# Side-chain choices in a minibinder against acireductone dioxygenase

The target is a bacterial acireductone dioxygenase, a metal-dependent enzyme of the methionine salvage pathway.

Target sequence: MATLTLLDRSTPPLTTAPDITAYLQGIGLDYQQWQPSQPLGDSATSDEVLAAYGAEIETLKAAGGYVTADVIDIQPDTPNLDAMLAKFDKEHWHDEDEVRFTLAGHGIFYINPTTSPVVKVDVAAGDLLVVPRGTLHWFELADDRRIRAIRLFQDPGGWTPHYTNSGTEQQY

Starting sequence of the 64-residue minibinder: SVLSLEEEDEIYVFQAHFEYEGELYMMWGYYDKATGEVYSINEYDNYDELAERARELVEEEINQ

Co-folded model of the target and the binder:
Amino acid sequence: MATLTLLDRSTPPLTTAPDITAYLQGIGLDYQQWQPSQPLGDSATSDEVLAAYGAEIETLKAAGGYVTADVIDIQPDTPNLDAMLAKFDKEHWHDEDEVRFTLAGHGIFYINPTTSPVVKVDVAAGDLLVVPRGTLHWFELADDRRIRAIRLFQDPGGWTPHYTNSGTEQQY
Amino acid sequence: SVLSLEEEDEIYVFQAHFEYEGELYMMWGYYDKATGEVYSINEYDNYDELAERARELVEEEINQ
């Protein structure tokens, strides 16, 4: 279950799917929880995973122009992990939507909507987050340094990060 | 094509997209300068073939 925290505010975190969905919708982001169409074992292959979420993936493809999906797996012992993560741990935006569904482990999305507080979204297994094109954000792993995720792609050319160079991420 | 290529001390970190046998792939990984080997966090059944294709693309970009 995801957790949403308003940074620079003393308000309690949002911890229910309806509250998180409503808040993110108000700043332009989509959040969903998915369930697999068939039970998945801990050793499920990428093909089994993509099949189990096939209905949800096809719905997004039909509605949002996503053309393909794949699976990535980051483990704490991934070689050169810090160098790879450095591409995303500074405030940036993309020309295309960023769609991530968490299968296992944890991720931390920071969203800077510019007109309200920076939002921290901790995602875990079952959580889908859509970060629209142009949205200022950055990403970190949680303490377990592990995430397995489904990614969806609209257009291959749109994933270049455009860095703001604002330094905002350094405050948190 | 190579979408991004960033040089570090001993590696290039890359993202590449390409078509292979009619399917579209998006690989995120690194190229080892010393060995010429590619590593990717992507889970693909045909990983070795895709890694070799990515290596060719990355080497072309490096040698531009």

The site on the target comprises strand residues (T68, D70 to I74, R148, R151, F153), a helix (A83, M84, K87, F88) and loops around P79 and W159. The binder meets it with four strands and a loop, whose backbone hydrogen bonds to target V71 and D73.

All structures and outcomes here are computational predictions, with no measurement behind them. Each candidate is made from the incumbent, the best design so far, and compared with it. Mutations carry forward only when a candidate becomes the incumbent.

## Candidate 1: I41V

I41V, in the binder's loop, is predicted to be advantageous and is kept. Valine preserves the backbone hydrogen bond to target D73 and the packing against I72 and I74, though it loses M84. Binder W28 now reaches target I72, suggesting that the smaller side chain makes room for the tryptophan.

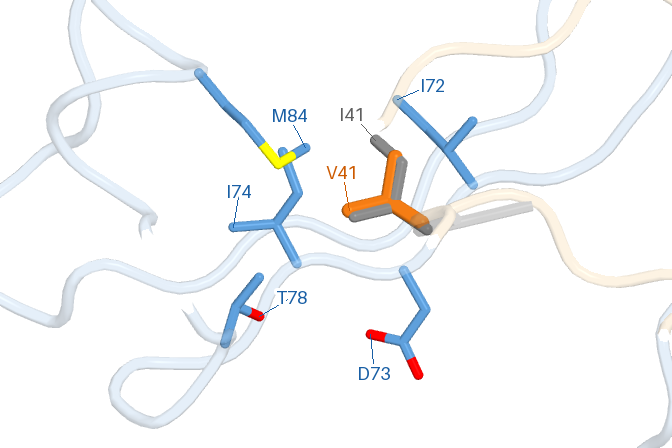
I41V beside target I72, D73, I74 and M84, with the old side chain gray, the new one orange and target residues blue. Only one of the repeated predictions is pictured each time, with dashes for its possible hydrogen bonds; some don't hold up in repeat predictions, and the text doesn't count them.

## Candidate 2: I11T and L24I

With I11T in strand 2 and L24I in strand 3, predicted affinity falls. Threonine trades packing against target N80 for a hydrogen bond, while isoleucine loses leucine's contact with target P156. Binder S4, V13 and Q15 also disengage from target K87. Either mutation could be responsible.

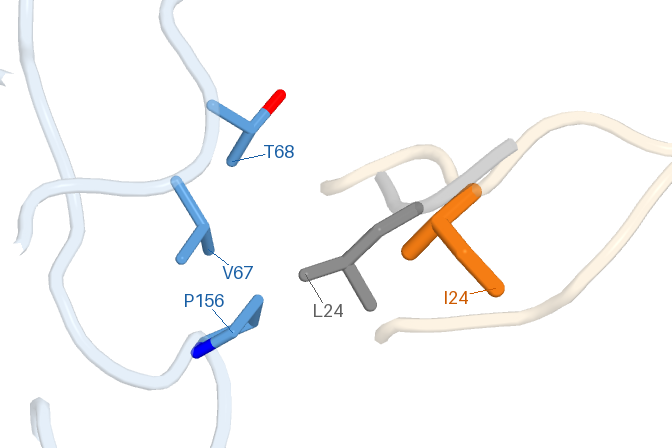
L24I with target V67, T68 and P156.

## Candidate 3: M26P

M26P, in strand 3, raises predicted affinity and joins the incumbent. Methionine hydrogen bonds through its backbone to target R151 and lies against F153, P156 and W159. Proline instead rests on target T68, D70 and F153, and binder H17 gains T68 and F153. The compact ring may let this part of the sheet settle closer.

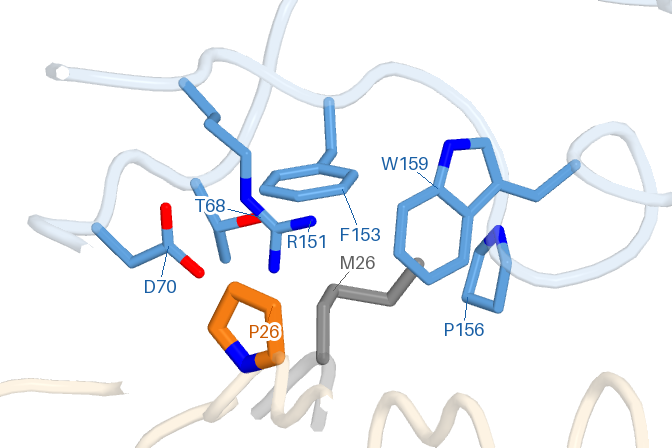
M26P among target T68, D70, R151, F153, P156 and W159.

## Candidate 4: G29P

G29P, further along strand 3, is predicted to be severely damaging. Glycine only grazes target M84, and proline makes no lasting contact. Binder V13 loses target A83 and M84, so proline's constrained backbone may distort the sheet here.

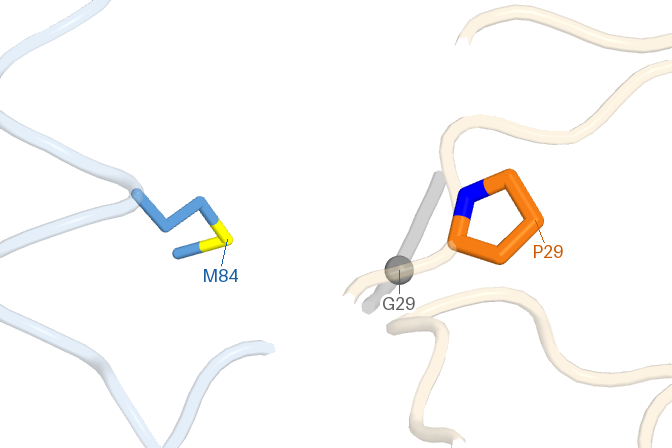
G29P near target M84.

## Candidate 5: D45N

The loop mutation D45N leaves predicted affinity about level, and the incumbent stands. Asparagine replaces a like-charge approach to target D47 with a hydrogen bond. The contacts do not explain why this brings no gain.

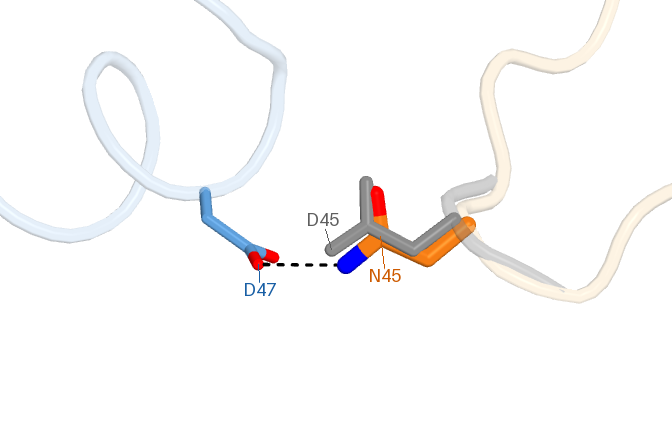
D45N beside target D47.

## Candidate 6: P26M and W28F

Predicted affinity drops when strand 3 carries P26M and W28F. Phenylalanine retains target M84 and F88 but lacks tryptophan's reach to I72 and I74, while binder H17 loses target T68 and F153. Because P26M undoes an earlier gain, the cost of the smaller ring remains uncertain.

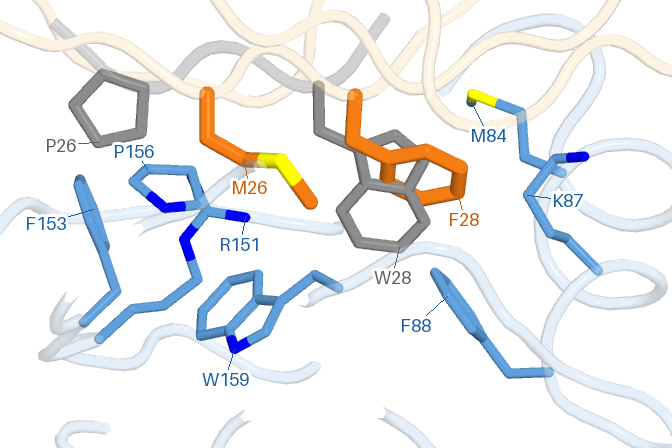
W28F and P26M with target M84, F88, R151, F153, P156 and W159.

## Candidate 7: M27Q and G29A

Together, M27Q and G29A in strand 3 lower predicted affinity sharply. Neither residue at binder position 27 engages the target steadily, and alanine, like glycine, only brushes target M84. Hydrogen bonds to target K87 and T68 disappear elsewhere, hinting that one or both mutations disturb the binder's fold.

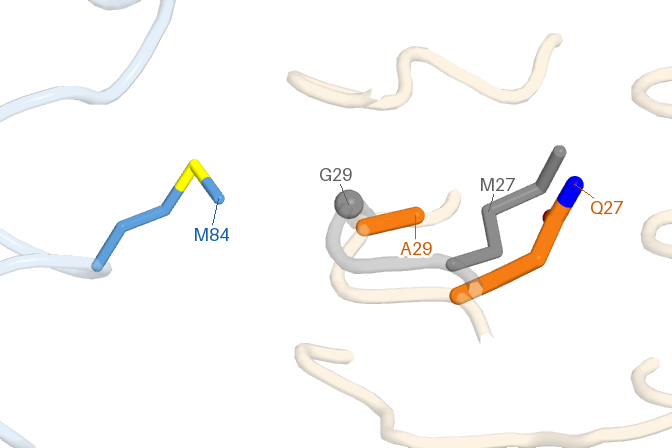
G29A and M27Q with target M84.

## Candidate 8: E6D and P26M

Pairing E6D in strand 1 with P26M is predicted to be damaging. Aspartate maintains the salt bridge to target K87, whereas methionine resumes its old contacts and binder H17 again loses target T68 and F153. Given candidate 3, the reversion is the likelier cause.

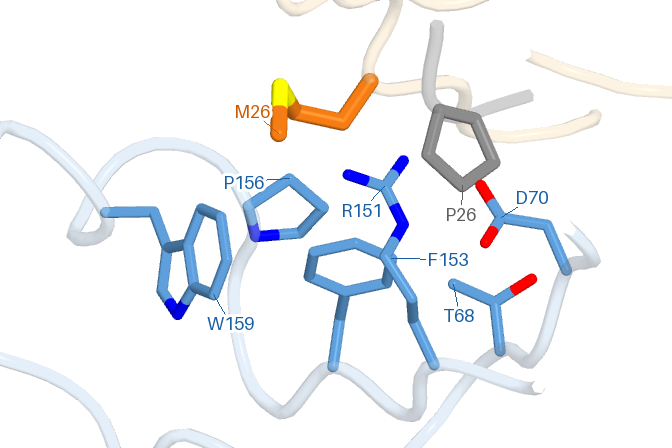
P26M among target T68, D70, R151, F153, P156 and W159.

## Candidate 9: Q15V and W28E

Q15V in strand 2 and W28E in strand 3 jointly reduce predicted affinity. Valine keeps glutamine's contacts with target K87 and W159. Glutamate forms a salt bridge to target R151 but gives up I72, I74 and M84. The charge pair probably cannot repay that lost hydrophobic packing, although neither mutation is tested alone.

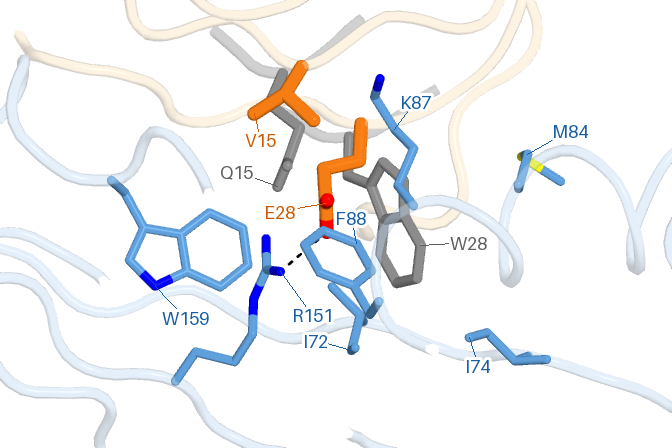
W28E and Q15V with target I72, I74, M84, K87, R151 and W159.

## Candidate 10: L3A

L3A, in strand 1, is predicted to be tolerated but is not adopted. Leucine's packing against target P156 gives way to a backbone hydrogen bond with target T160, which may offset the loss.

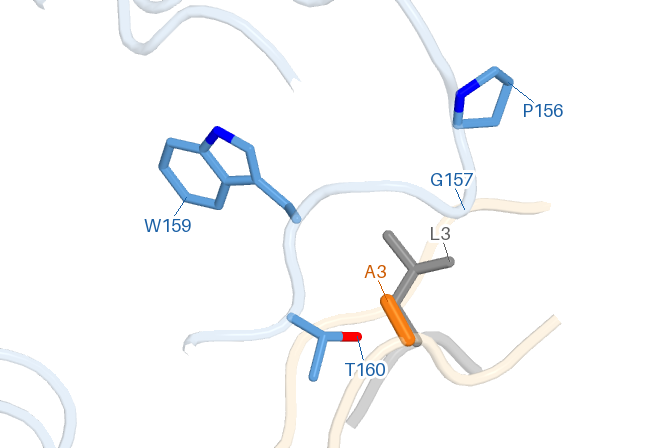
L3A near target P156, G157, W159 and T160.

## Candidate 11: Q15M and Y39F

Predicted affinity rises with Q15M in strand 2 and Y39F in strand 4, and both carry forward. Methionine retains target K87 and W159 and adds F88 and P161. Phenylalanine retains target T78 and P79 and adds M84. Each removes a polar group beside largely nonpolar surface, a plausible benefit, but their contributions cannot be separated.

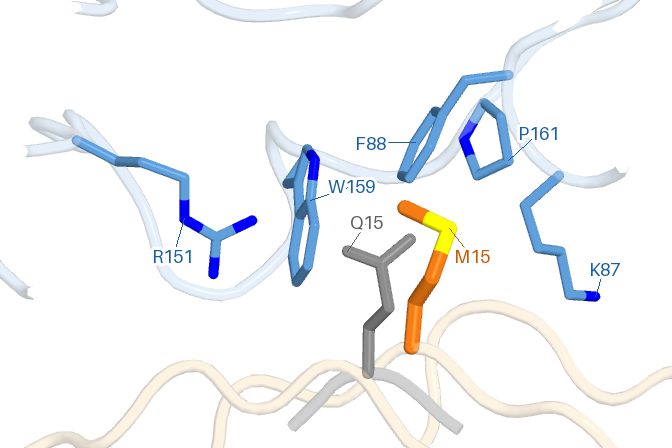
Q15M among target K87, F88, W159 and P161.

## Candidate 12: E43Q

In the loop, E43Q is predicted to be neutral. The backbone pairing with target V71 persists, and glutamine hydrogen bonds to target D73 and R148. Relief of glutamate's repulsion from D73 may balance the loss of its salt bridge to R148.

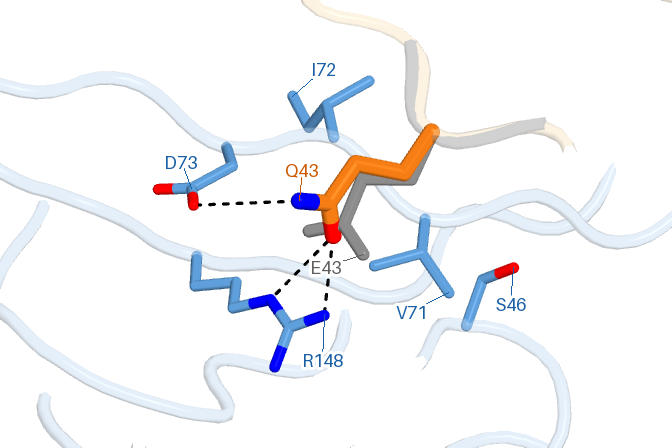
E43Q with target S46, V71, D73 and R148.

## Candidate 13: H17Y

H17Y, in strand 2, makes little difference to predicted affinity. Tyrosine keeps histidine's contacts with target F153 and P156, reaches D155 and hydrogen bonds to T68. A broader footprint alone does not ensure improvement.

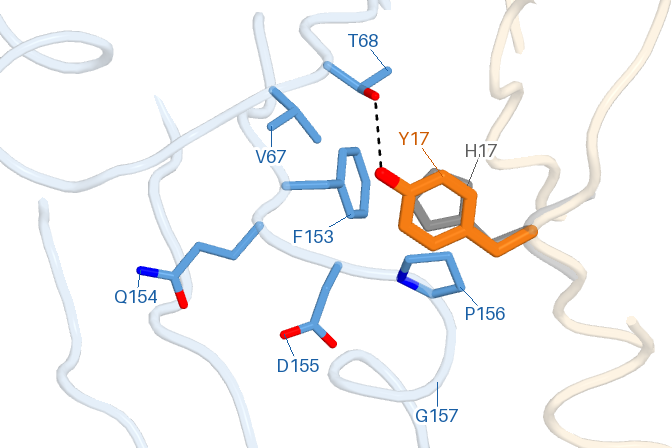
H17Y beside target T68, F153, D155 and P156.

## Candidate 14: S4D

Predicted affinity holds steady with S4D in strand 1. Serine's hydrogen bond to target K87 becomes a salt bridge, while binder positions 4 and 15 lose target P161. These changes may cancel, or each may matter little.

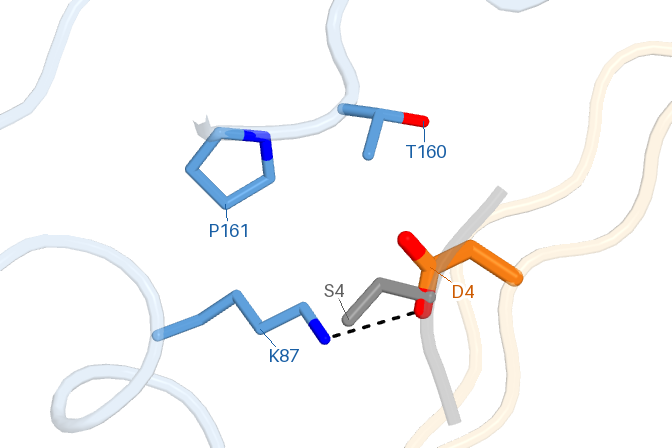
S4D with target K87, T160 and P161.

## Candidate 15: E6T and V41L

The combination of E6T in strand 1 and V41L in the loop is predicted to be tolerated. Threonine replaces the salt bridge to target K87 with a hydrogen bond. Leucine loses target I72 but holds I74, M84 and the backbone bond to D73, which may suffice.

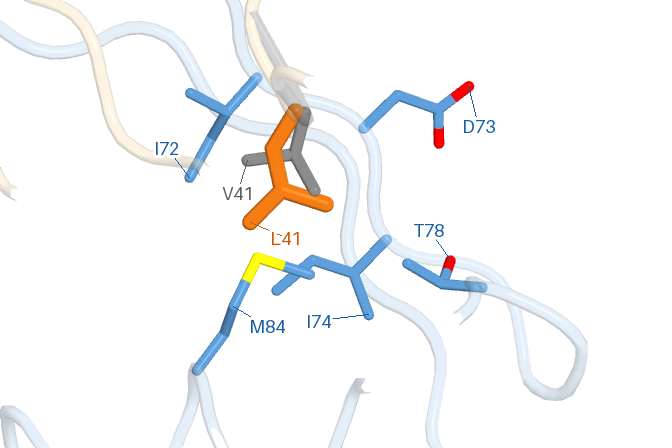
V41L beside target I72, D73, I74 and M84.

## Candidate 16: S4L

S4L leaves predicted affinity essentially unchanged. Leucine lies against target T160, giving up serine's contact with target P161 and its hydrogen bond to K87. That bond therefore appears dispensable.

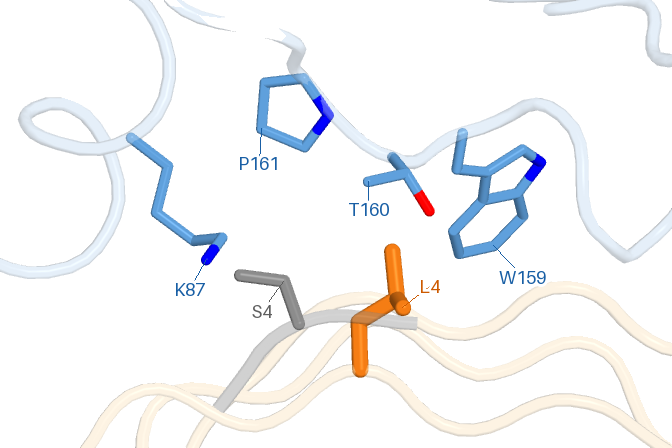
S4L near target K87, W159, T160 and P161.

## Candidate 17: E8D and A16I

E8D in strand 1 and A16I in strand 2 are predicted to be neutral together. The shorter aspartate nearly withdraws from target A83, and isoleucine, like alanine, only skims target W159. Both positions seem peripheral.

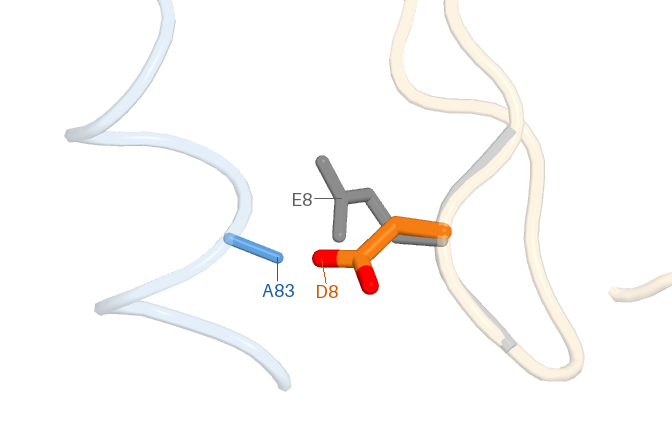
E8D beside target A83.

## Candidate 18: G29F

Predicted affinity falls steeply with G29F. The ring makes only glancing contact with target M84, as glycine does, yet binder E6 loses target K87, binder H17 loses target F153, and binder F39 loses target M84. Such scattered losses suggest that the sheet shifts to accommodate the bulk.

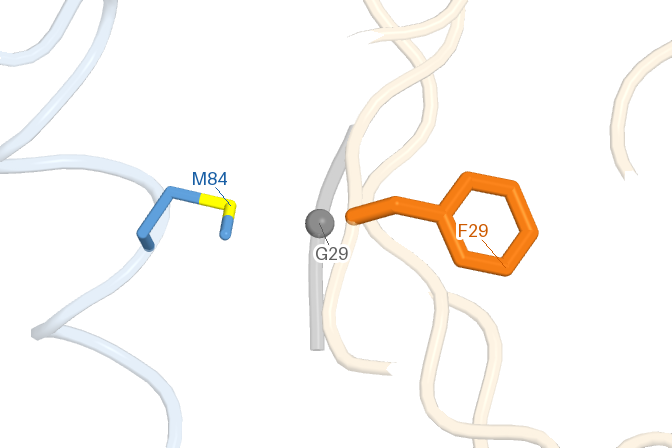
G29F near target M84.

## Candidate 19: S4N

S4N is predicted to be tolerated, and the incumbent remains. Asparagine preserves the hydrogen bond to target K87 but loses target P161, consistent with a permissive position.

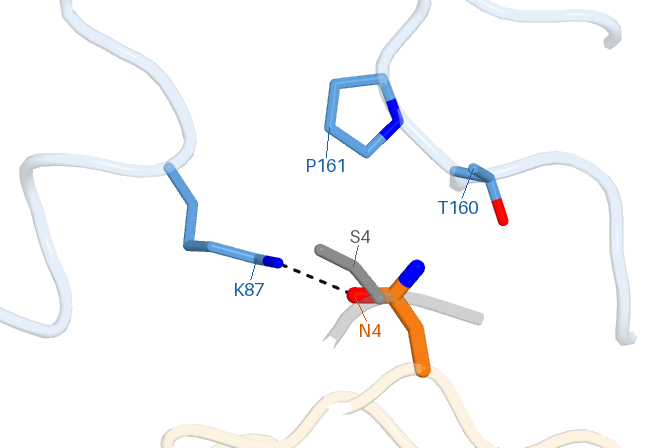
S4N with target K87, T160 and P161.

## What the target wants from a binder

The best design is candidate 11, which carries Q15M, M26P, Y39F and I41V. Its predicted binding is far better than that of the starting design, and its interface is modelled with confidence.

Final sequence: SVLSLEEEDEIYVFMAHFEYEGELYPMWGYYDKATGEVFSVNEYDNYDELAERARELVEEEINQ

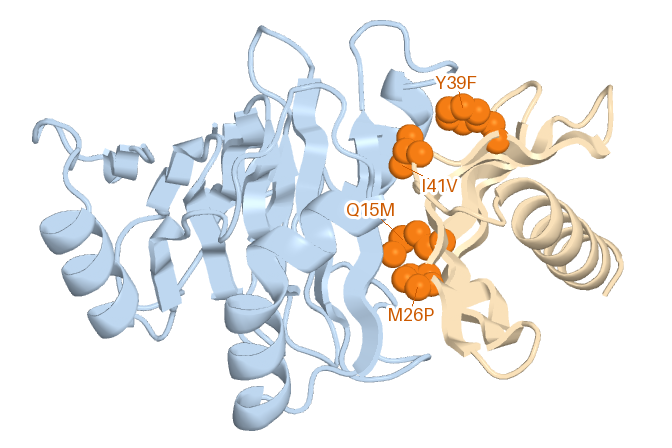
The final complex, with the target pale blue, the binder pale orange and the side chains that differ from the start as orange spheres.

The predictions favor a hydrophobic center. Binder W28 spans target I72, I74, M84, L85 and F88, flanked by binder M15 and F39, which are favored as a pair. Compact residues suit the target's strands: proline at binder position 26 against target T68, D70 and F153, and valine at 41, where leucine also appears acceptable. Binder positions 41 and 43 supply backbone pairing with target D73 and V71, and either histidine or tyrosine at 17 covers target F153 and P156.

The rim is more forgiving, with no predicted gain from the mutations tried at binder positions 3, 4, 43 and 45. The predictions argue against restoring methionine at 26 and, less certainly, against shrinking or charging W28, which is changed only alongside other mutations. Above all, they favor keeping glycine at binder position 29. It scarcely meets the target, yet every candidate that replaces it fares far worse, probably because the binder needs it to hold its shape.